# Fitting a minibinder to the helical face of a CBS domain protein

The binder covered a largely helical surface of a bacterial CBS domain-containing protein, where a patch of leucine, isoleucine, valine, alanine and methionine side chains was bordered by polar and charged groups. Nothing here was measured: the structures were predicted, and each effect was worked out by comparing the computed interfaces.

Target sequence: MKVSEFLASNQPKIVTCRRADTLQAAASLLYSNRIGAMPVVDSSGRLIGVLSERDIVSALSQRPHELMKLRVRDVMSAPPVTCQAEQEMHDAMRIMLNHKFRHLPVVDTDGRLRGMLSIRDCLAMQLKDKELEANVLRDSFIAARFS

Starting binder, 65 residues: MSKEEKNKKYAKALIKALKKNLDGDDPGDIIYGVFVIAANMDPEARKIFLEEVRKEIKKFLKKNS

Folding the sequences together gives this model.
């Protein structure tokens, strides 16, 4: 399955922020959407970084007295590690596992954001595939018994 | 109880109340709560509060590193 196909079926909307947003506004956006990370894009939709809850926790640990003045640009991970929309899902999962990323932005050839993968969603997809395989085997066993 | 002791108590209570989300993918309640509380404090109280939050976060990071 290609990453583009997975995103088309599993992700209705991409939540993003801008580099000049306050960290407070970005944290509120992560919370209200129940997401652990979001892409940071410029005015043309090009990916410029990723802001994660881990980045915010790091800022709380290292720069607590600046917290209310911090902007997304001060905290975000940049340059971002990405995958292409035309890559296979297993390649994208390998990138996340190897870098220990929980989230991976997806871009097109122009560097424009197309979506965001999470390791949780990828694992949930694998569990569903395992369940489908088990159901096919069960149905095949039942069919053989009635033949 | 001094203002400093009150702020330490608030910071510890916040972390304790939201702690169920610190060890997984969901530290967002803690993060959001810190911003909400800090935004409603005067600068002196905020400084004390954020220092106590920093101490609690560092304990959590050492435990999970």
């Amino acid at each position: 399955m290609k990453v583009s196909e997975f995103l088309a079926s599993n992700q209705p909307k991409i939540v993003t922020c801008r580099r000049a947003d306050t960290l407070q506004a970005a944290a509120s956006l992560l919370y209200s959407n129940r997401i652990g990370a979001m892409p940071v894009v410029d005015s043309s939709g090009r990916l410029i970084g990723v802001l994660s809850e881990r980045d915010i926790v790091s800022a709380l640990s290292q720069r607590p007295h600046e917290l209310m003045k911090l902007r997304v640009r001060d905290v975000m991970s940049a340059p971002p590690v990405t995958c292409q929309a035309e890559q296979e899902m297993h390649d994208a999962m390998r990138i996340m596992l190897n870098h220990k990323f929980r989230h991976l932005p997806v871009v097109d050839t122009d560097g424009r954001l197309r979506g965001m993968l999470s390791i949780r969603d990828c694992l949930a997809m694998q569990l569903k595939d395992k369940e489908l395989e088990a159901n096919v085997l069960r149905d095949s066993f039942i069919a053989a018994r009635f033949s | 109880m001094s203002k400093e002791e009150k702020n330490k108590k608030y910071a510890k209570a916040l972390i304790k109340a939201l702690k169920k989300n610190l060890d997984g993918d969901d530290p967002g309640d803690i993060i959001y709560g810190v911003f909400v509380i800090a935004a409603n404090m005067d600068p002196e109280a905020r400084k004390i509060f954020l220092e106590e939050v920093r101490k609690e976060i560092k304990k959590f990071l050492k435990k999970n590193s």

The binder lay against this surface mainly through its second and third helices. Each candidate added substitutions to the running best, which at first was the starting binder.

## Helix 2 and the neighbouring stretch of helix 3

The first candidate, F35L/K47R, was predicted to bind far more weakly than the start. On helix 2, binder F35 had nestled among target L23, Q24, A27, L67 and M68, while K47 on helix 3 rested against target H65. The variant could not be placed reliably. Leucine may have been too small to replace the ring, though the arginine's share could not be separated.

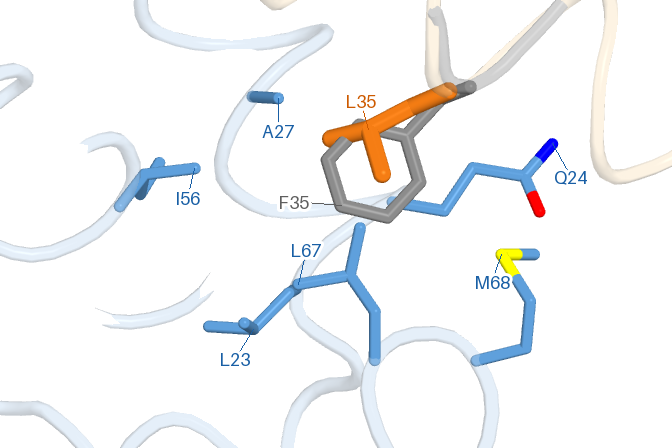
F35L, with the old side chain in gray, the new one in orange, and target L23, Q24, A27, I56, L67 and M68 in blue. Only one of the repeated predictions is pictured each time, with dashes for its possible hydrogen bonds; the text goes by what most predictions agree on, which may be fewer bonds.

Y32P/F35L scored far below the start and yielded no trustworthy complex. Binder Y32 had lain against target S28 and Y31. Proline removed that ring and, lacking a backbone amide hydrogen, may have disturbed helix 2 on top of any cost from F35L.

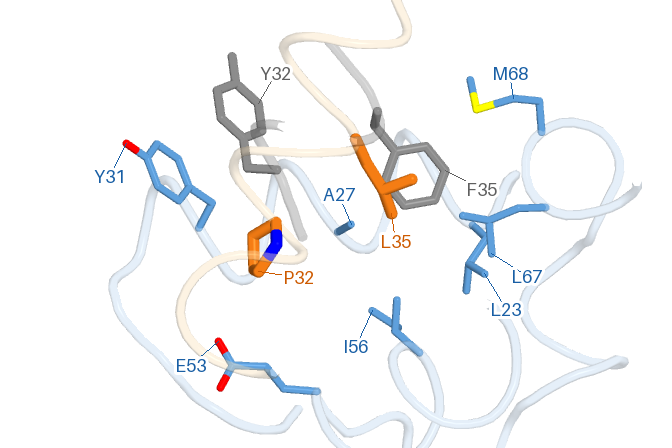
Y32P/F35L near target L23, A27, Y31, E53 and L67.

For F35L/L50V, the predicted effect was strongly negative. Binder L50 had reached from helix 3 to target P64 and L67, so both substitutions shortened side chains that converged on the same target leucine. The variant's placement was too uncertain to show new contacts.

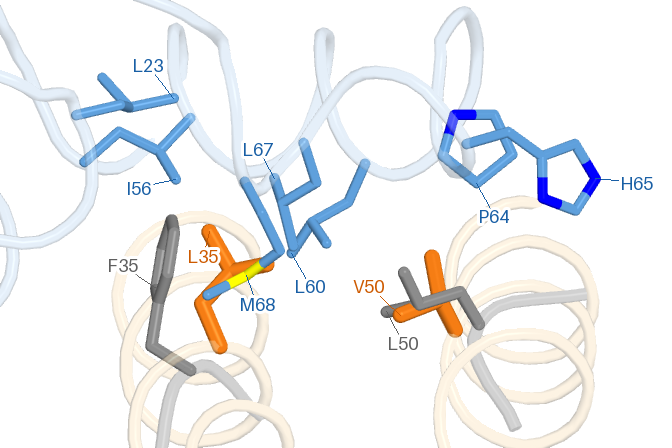
F35L/L50V laid onto the earlier pose, with target L23, I56, P64, H65 and L67.

A38V/L50V was predicted to be very harmful, again with no dependable binding mode. Binder A38 had only grazed target M68. A β-branched valine there might have crowded the interface or suited the helix poorly, but this pair alone could not assign the blame.

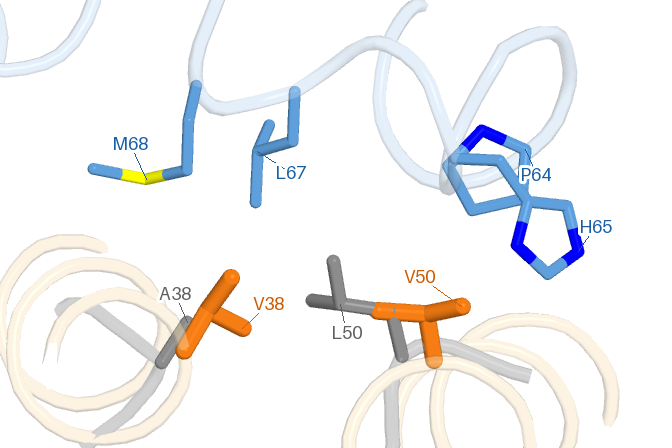
A38V/L50V beside target P64, H65, L67 and M68.

F35R/E51D scored far below the start. It put a charge where binder F35 had met mostly nonpolar side chains, and it shortened binder E51, which had hydrogen-bonded to target H65. No convincing complex emerged, plausibly because burying arginine is costly.

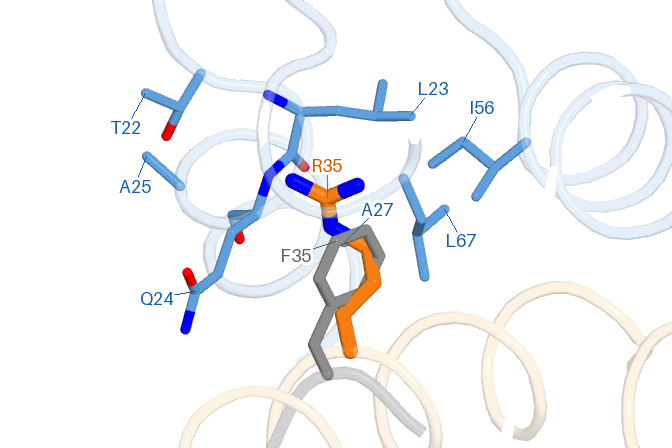
F35R superimposed on the earlier pose, among target L23, Q24, A27, I56 and L67.

## The rim at target Y31 and H65

Y32H/K47N was predicted to bind more tightly and became the running best. Binder H32 kept the tyrosine's contact with target Y31 but not with target S28, and binder N47 leaned on target H65 as the lysine had. Binder D29 also drew away from target Y31. Smaller polar side chains may have suited these edges, but the contacts did not explain the gain.

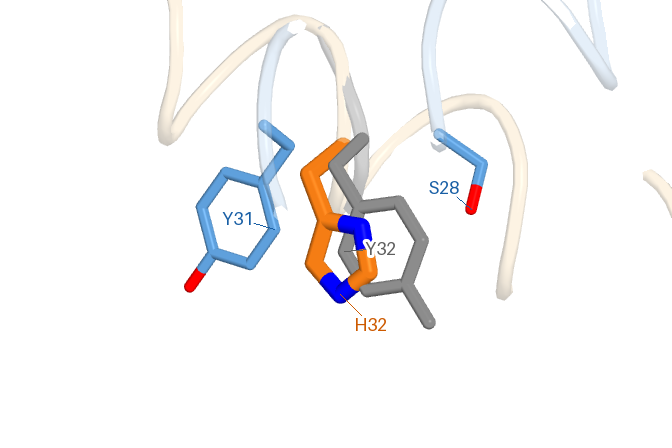
Y32H next to target S28 and Y31.

P27Q/L50V scored above that design and was carried forward too. Binder P27 had touched target E53 and V57, and the glutamine kept only the valine. Binder V50 met target P64 and H65, where leucine had met P64 and L67. A close approach between binder D26 and target E53 disappeared, so relief of like-charge repulsion may have contributed. Since L50V was acceptable here, A38V became the likelier culprit in their earlier pairing, although the background had changed.

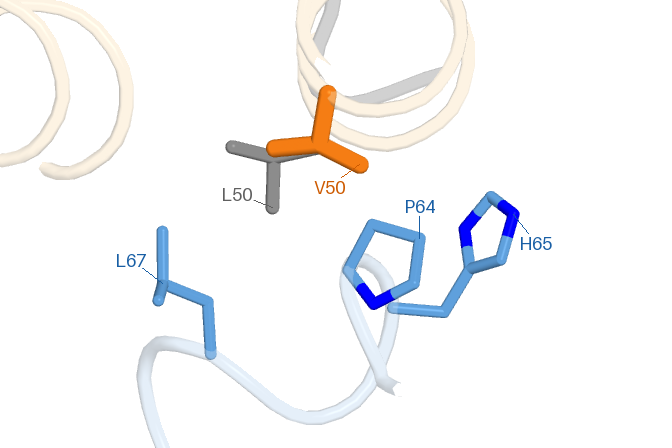
L50V with target P64, H65 and L67.

## The nonpolar patch and the surface around target S61

The predicted effect of F35Y/L61S was strongly negative. Binder Y35 hydrogen-bonded to the backbone of target L67 but lost the phenylalanine's contact with target L23. Binder L61 had just brushed target S61, and its replacement made no lasting contact. The new bond may not have paid for burying a hydroxyl, or serine may have weakened helix 3.

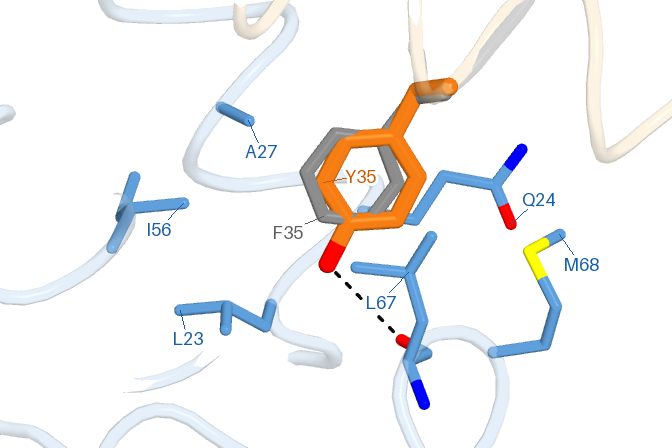
F35Y among target L23, Q24, A27, I56, L67 and M68.

Q27L/F35I was predicted to bind far more weakly than the running best. Binder L27 still met target V57, but I35 retained only target Q24 and L67, giving up L23, A27 and M68. Fresh contacts elsewhere with target S28, Y31 and L60 did not compensate, suggesting that the ring's reach mattered more.

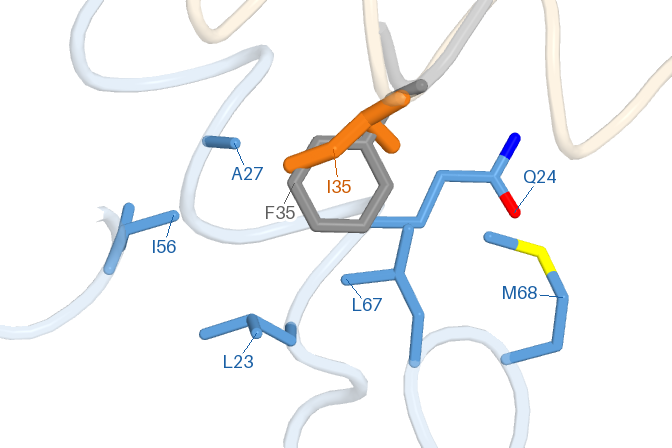
F35I facing target L23, Q24, A27, L67 and M68.

I31K/V53I scored far below the running best and had no well-defined placement. Binder I31 had fitted against target E53, I56 and V57, whereas binder V53 had no persistent target contact. Despite the nearby glutamate, lysine was probably a poor replacement for compact hydrophobic packing, though an indirect effect of V53I remained possible.

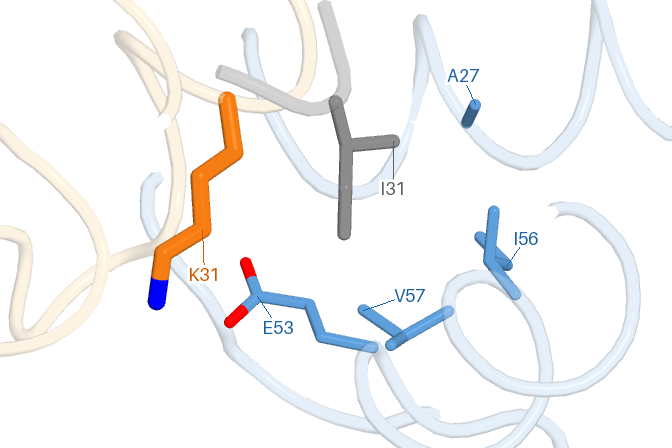
I31K laid onto the earlier pose, with target A27, E53, I56 and V57.

F35A/E51V was predicted to be very harmful. Alanine removed the ring from the nonpolar patch, and valine could not reproduce the glutamate's hydrogen bond to target H65. Either loss might explain why the binder found no reliable position.

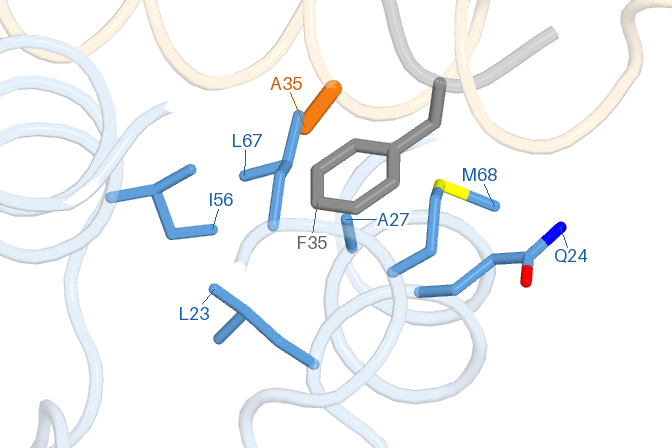
F35A overlaid on the earlier pose, near target L23, Q24, A27, L67 and M68.

R54K/L61I was predicted to bind more weakly, a plain loss rather than a large one. Binder K54 lay against target S61 and P64 like the arginine, binder I61 remained marginal at target S61, and binder E51 gained packing against target H65. These contacts offered no clear reason for the decline.

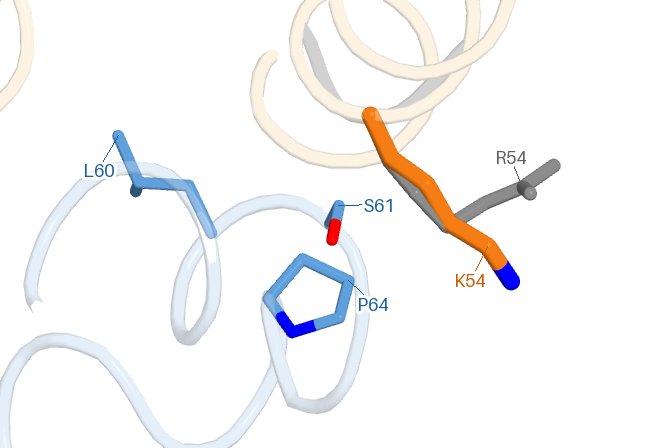
R54K alongside target L60, S61 and P64.

## Along the contact face of helix 2

D29S/A39D was predicted to be helpful and became the running best. Binder position 29 exchanged a salt bridge to target R34 for contact with target Y31. Binder A39 had scarcely reached target Q24 and M68, whereas aspartate hydrogen-bonded to the glutamine and rested on the methionine. Binder H32 also picked up target S28, and binder F35 added target I56. Helix 2 appeared better seated, though neither substitution could take sole credit.

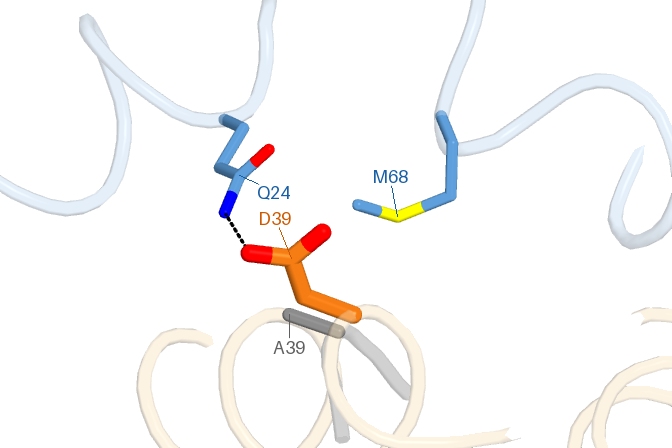
A39D with target Q24 and M68.

G28D/V34I scored far below this new running best, leaving the binding mode unresolved. Binder G28 had skimmed target Y31 and E53, and binder V34 had lightly touched target L60 and L67. Both substitutions added bulk, and aspartate brought negative charge near target E53, so crowding or repulsion was plausible.

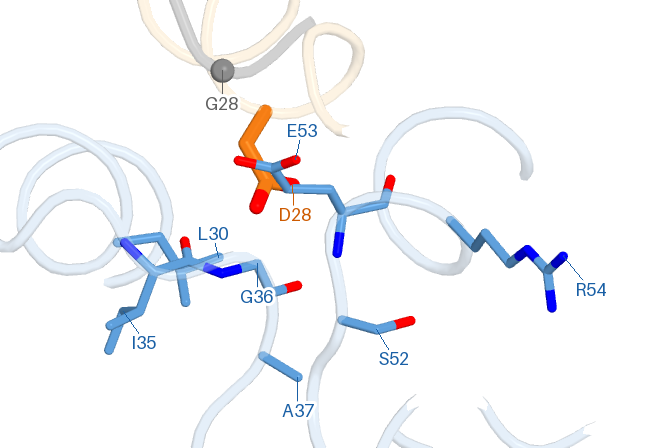
G28D laid onto the earlier pose, near target L30, I35, S52, E53 and R54.

I31T/F35Y had a strongly negative predicted effect. Binder T31 hydrogen-bonded to target E53 and kept target I56, but lost target V57. Binder Y35 again bonded to the backbone of target L67, this time keeping L23 and losing I56. Even with added contacts elsewhere to target V57 and L60, trading nonpolar packing for hydrogen bonds appeared unfavorable.

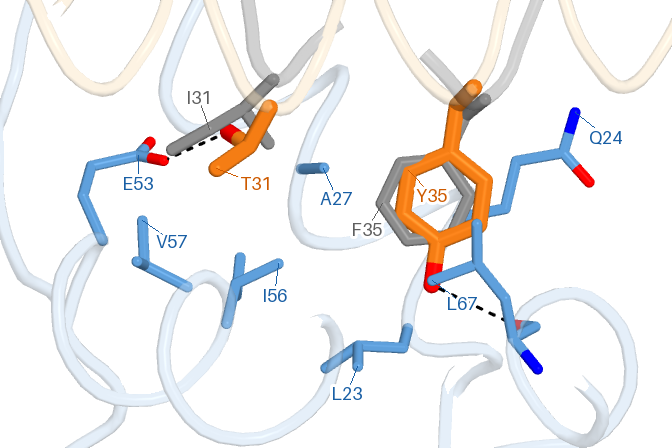
I31T/F35Y among target L23, E53, I56, V57 and L67.

I31L/L61K was predicted to bind far more weakly. Binder L31 met target E53, I56 and V57 just as isoleucine had. Binder K61 made only glancing contact with target V57, S58 and S61, much like the leucine before it. The contacts left the loss unexplained, although side-chain shape at binder position 31 or the new charge could have mattered.

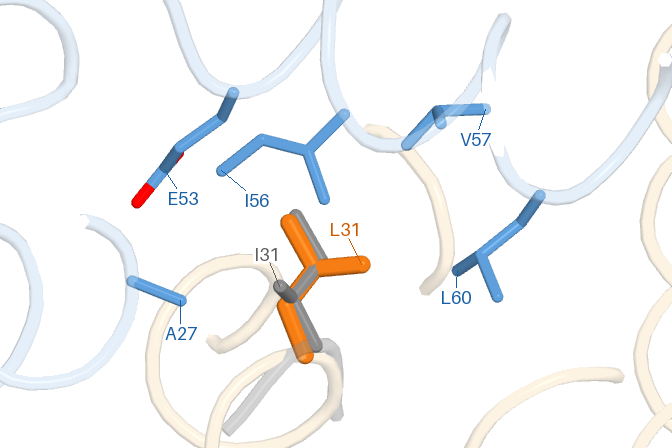
I31L against target A27, E53, I56, V57 and L60.

F35L/E51I scored far below the running best, and no credible complex was obtained. The binder gave up both its aromatic ring in the nonpolar patch and the glutamate that had bonded to target H65, and both losses may have counted.

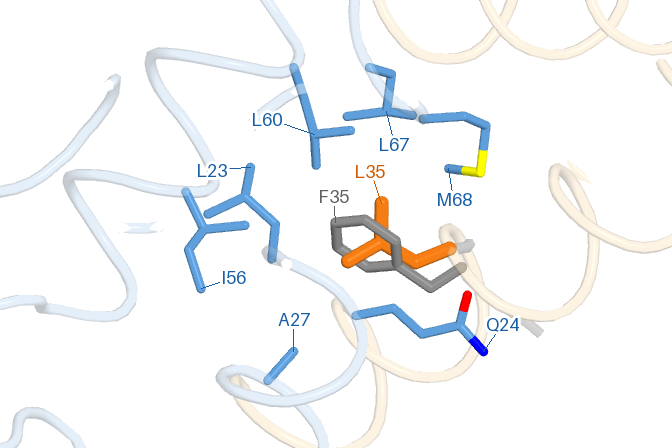
F35L surrounded by target L23, Q24, A27, I56, L60, L67 and M68.

## The interface as a whole

The overall best design carried P27Q/D29S/Y32H/A39D/K47N/L50V. It was predicted to bind far more tightly than the start, and its interface was modelled with confidence.

Final binder sequence: MSKEEKNKKYAKALIKALKKNLDGDDQGSIIHGVFVIADNMDPEARNIFVEEVRKEIKKFLKKNS

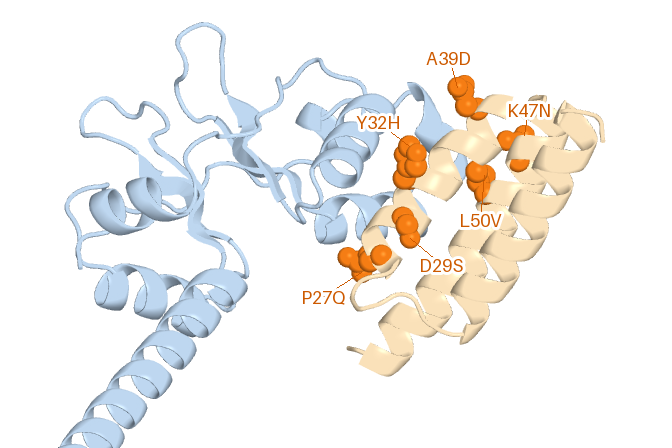
The final complex, with the target in pale blue, the binder in pale orange, and side chains that differ from the start as orange spheres.

The predictions favored a nonpolar core on helix 2, with binder F35 spanning target L23, Q24, A27, I56, L67 and M68, and binder I31 against target E53, I56 and V57. Every candidate that altered either scored far lower. Each carried a second substitution, so the evidence lay in repetition, but it pointed to an unmodified phenyl ring and a β-branched hydrophobe at those sites.

Around that core, the predictions favored mostly modest, polar side chains, accepted in pairs: binder S29 and H32 at target Y31, binder D39 bonding to target Q24, and binder N47 bonding to target H65 alongside the original E51. Binder Q27 touched target V57, while binder V50, R54, I57 and K58 covered the target's L60 to H65 stretch. Binder D25 added a salt bridge to target R120.

They disfavored shrinking or reshaping the core side chains, or giving them a charge or hydroxyl, even when a hydrogen bond resulted. More tentatively, they argued against extra bulk at binder positions 28, 34 and 38, and against acidic groups close to target E53.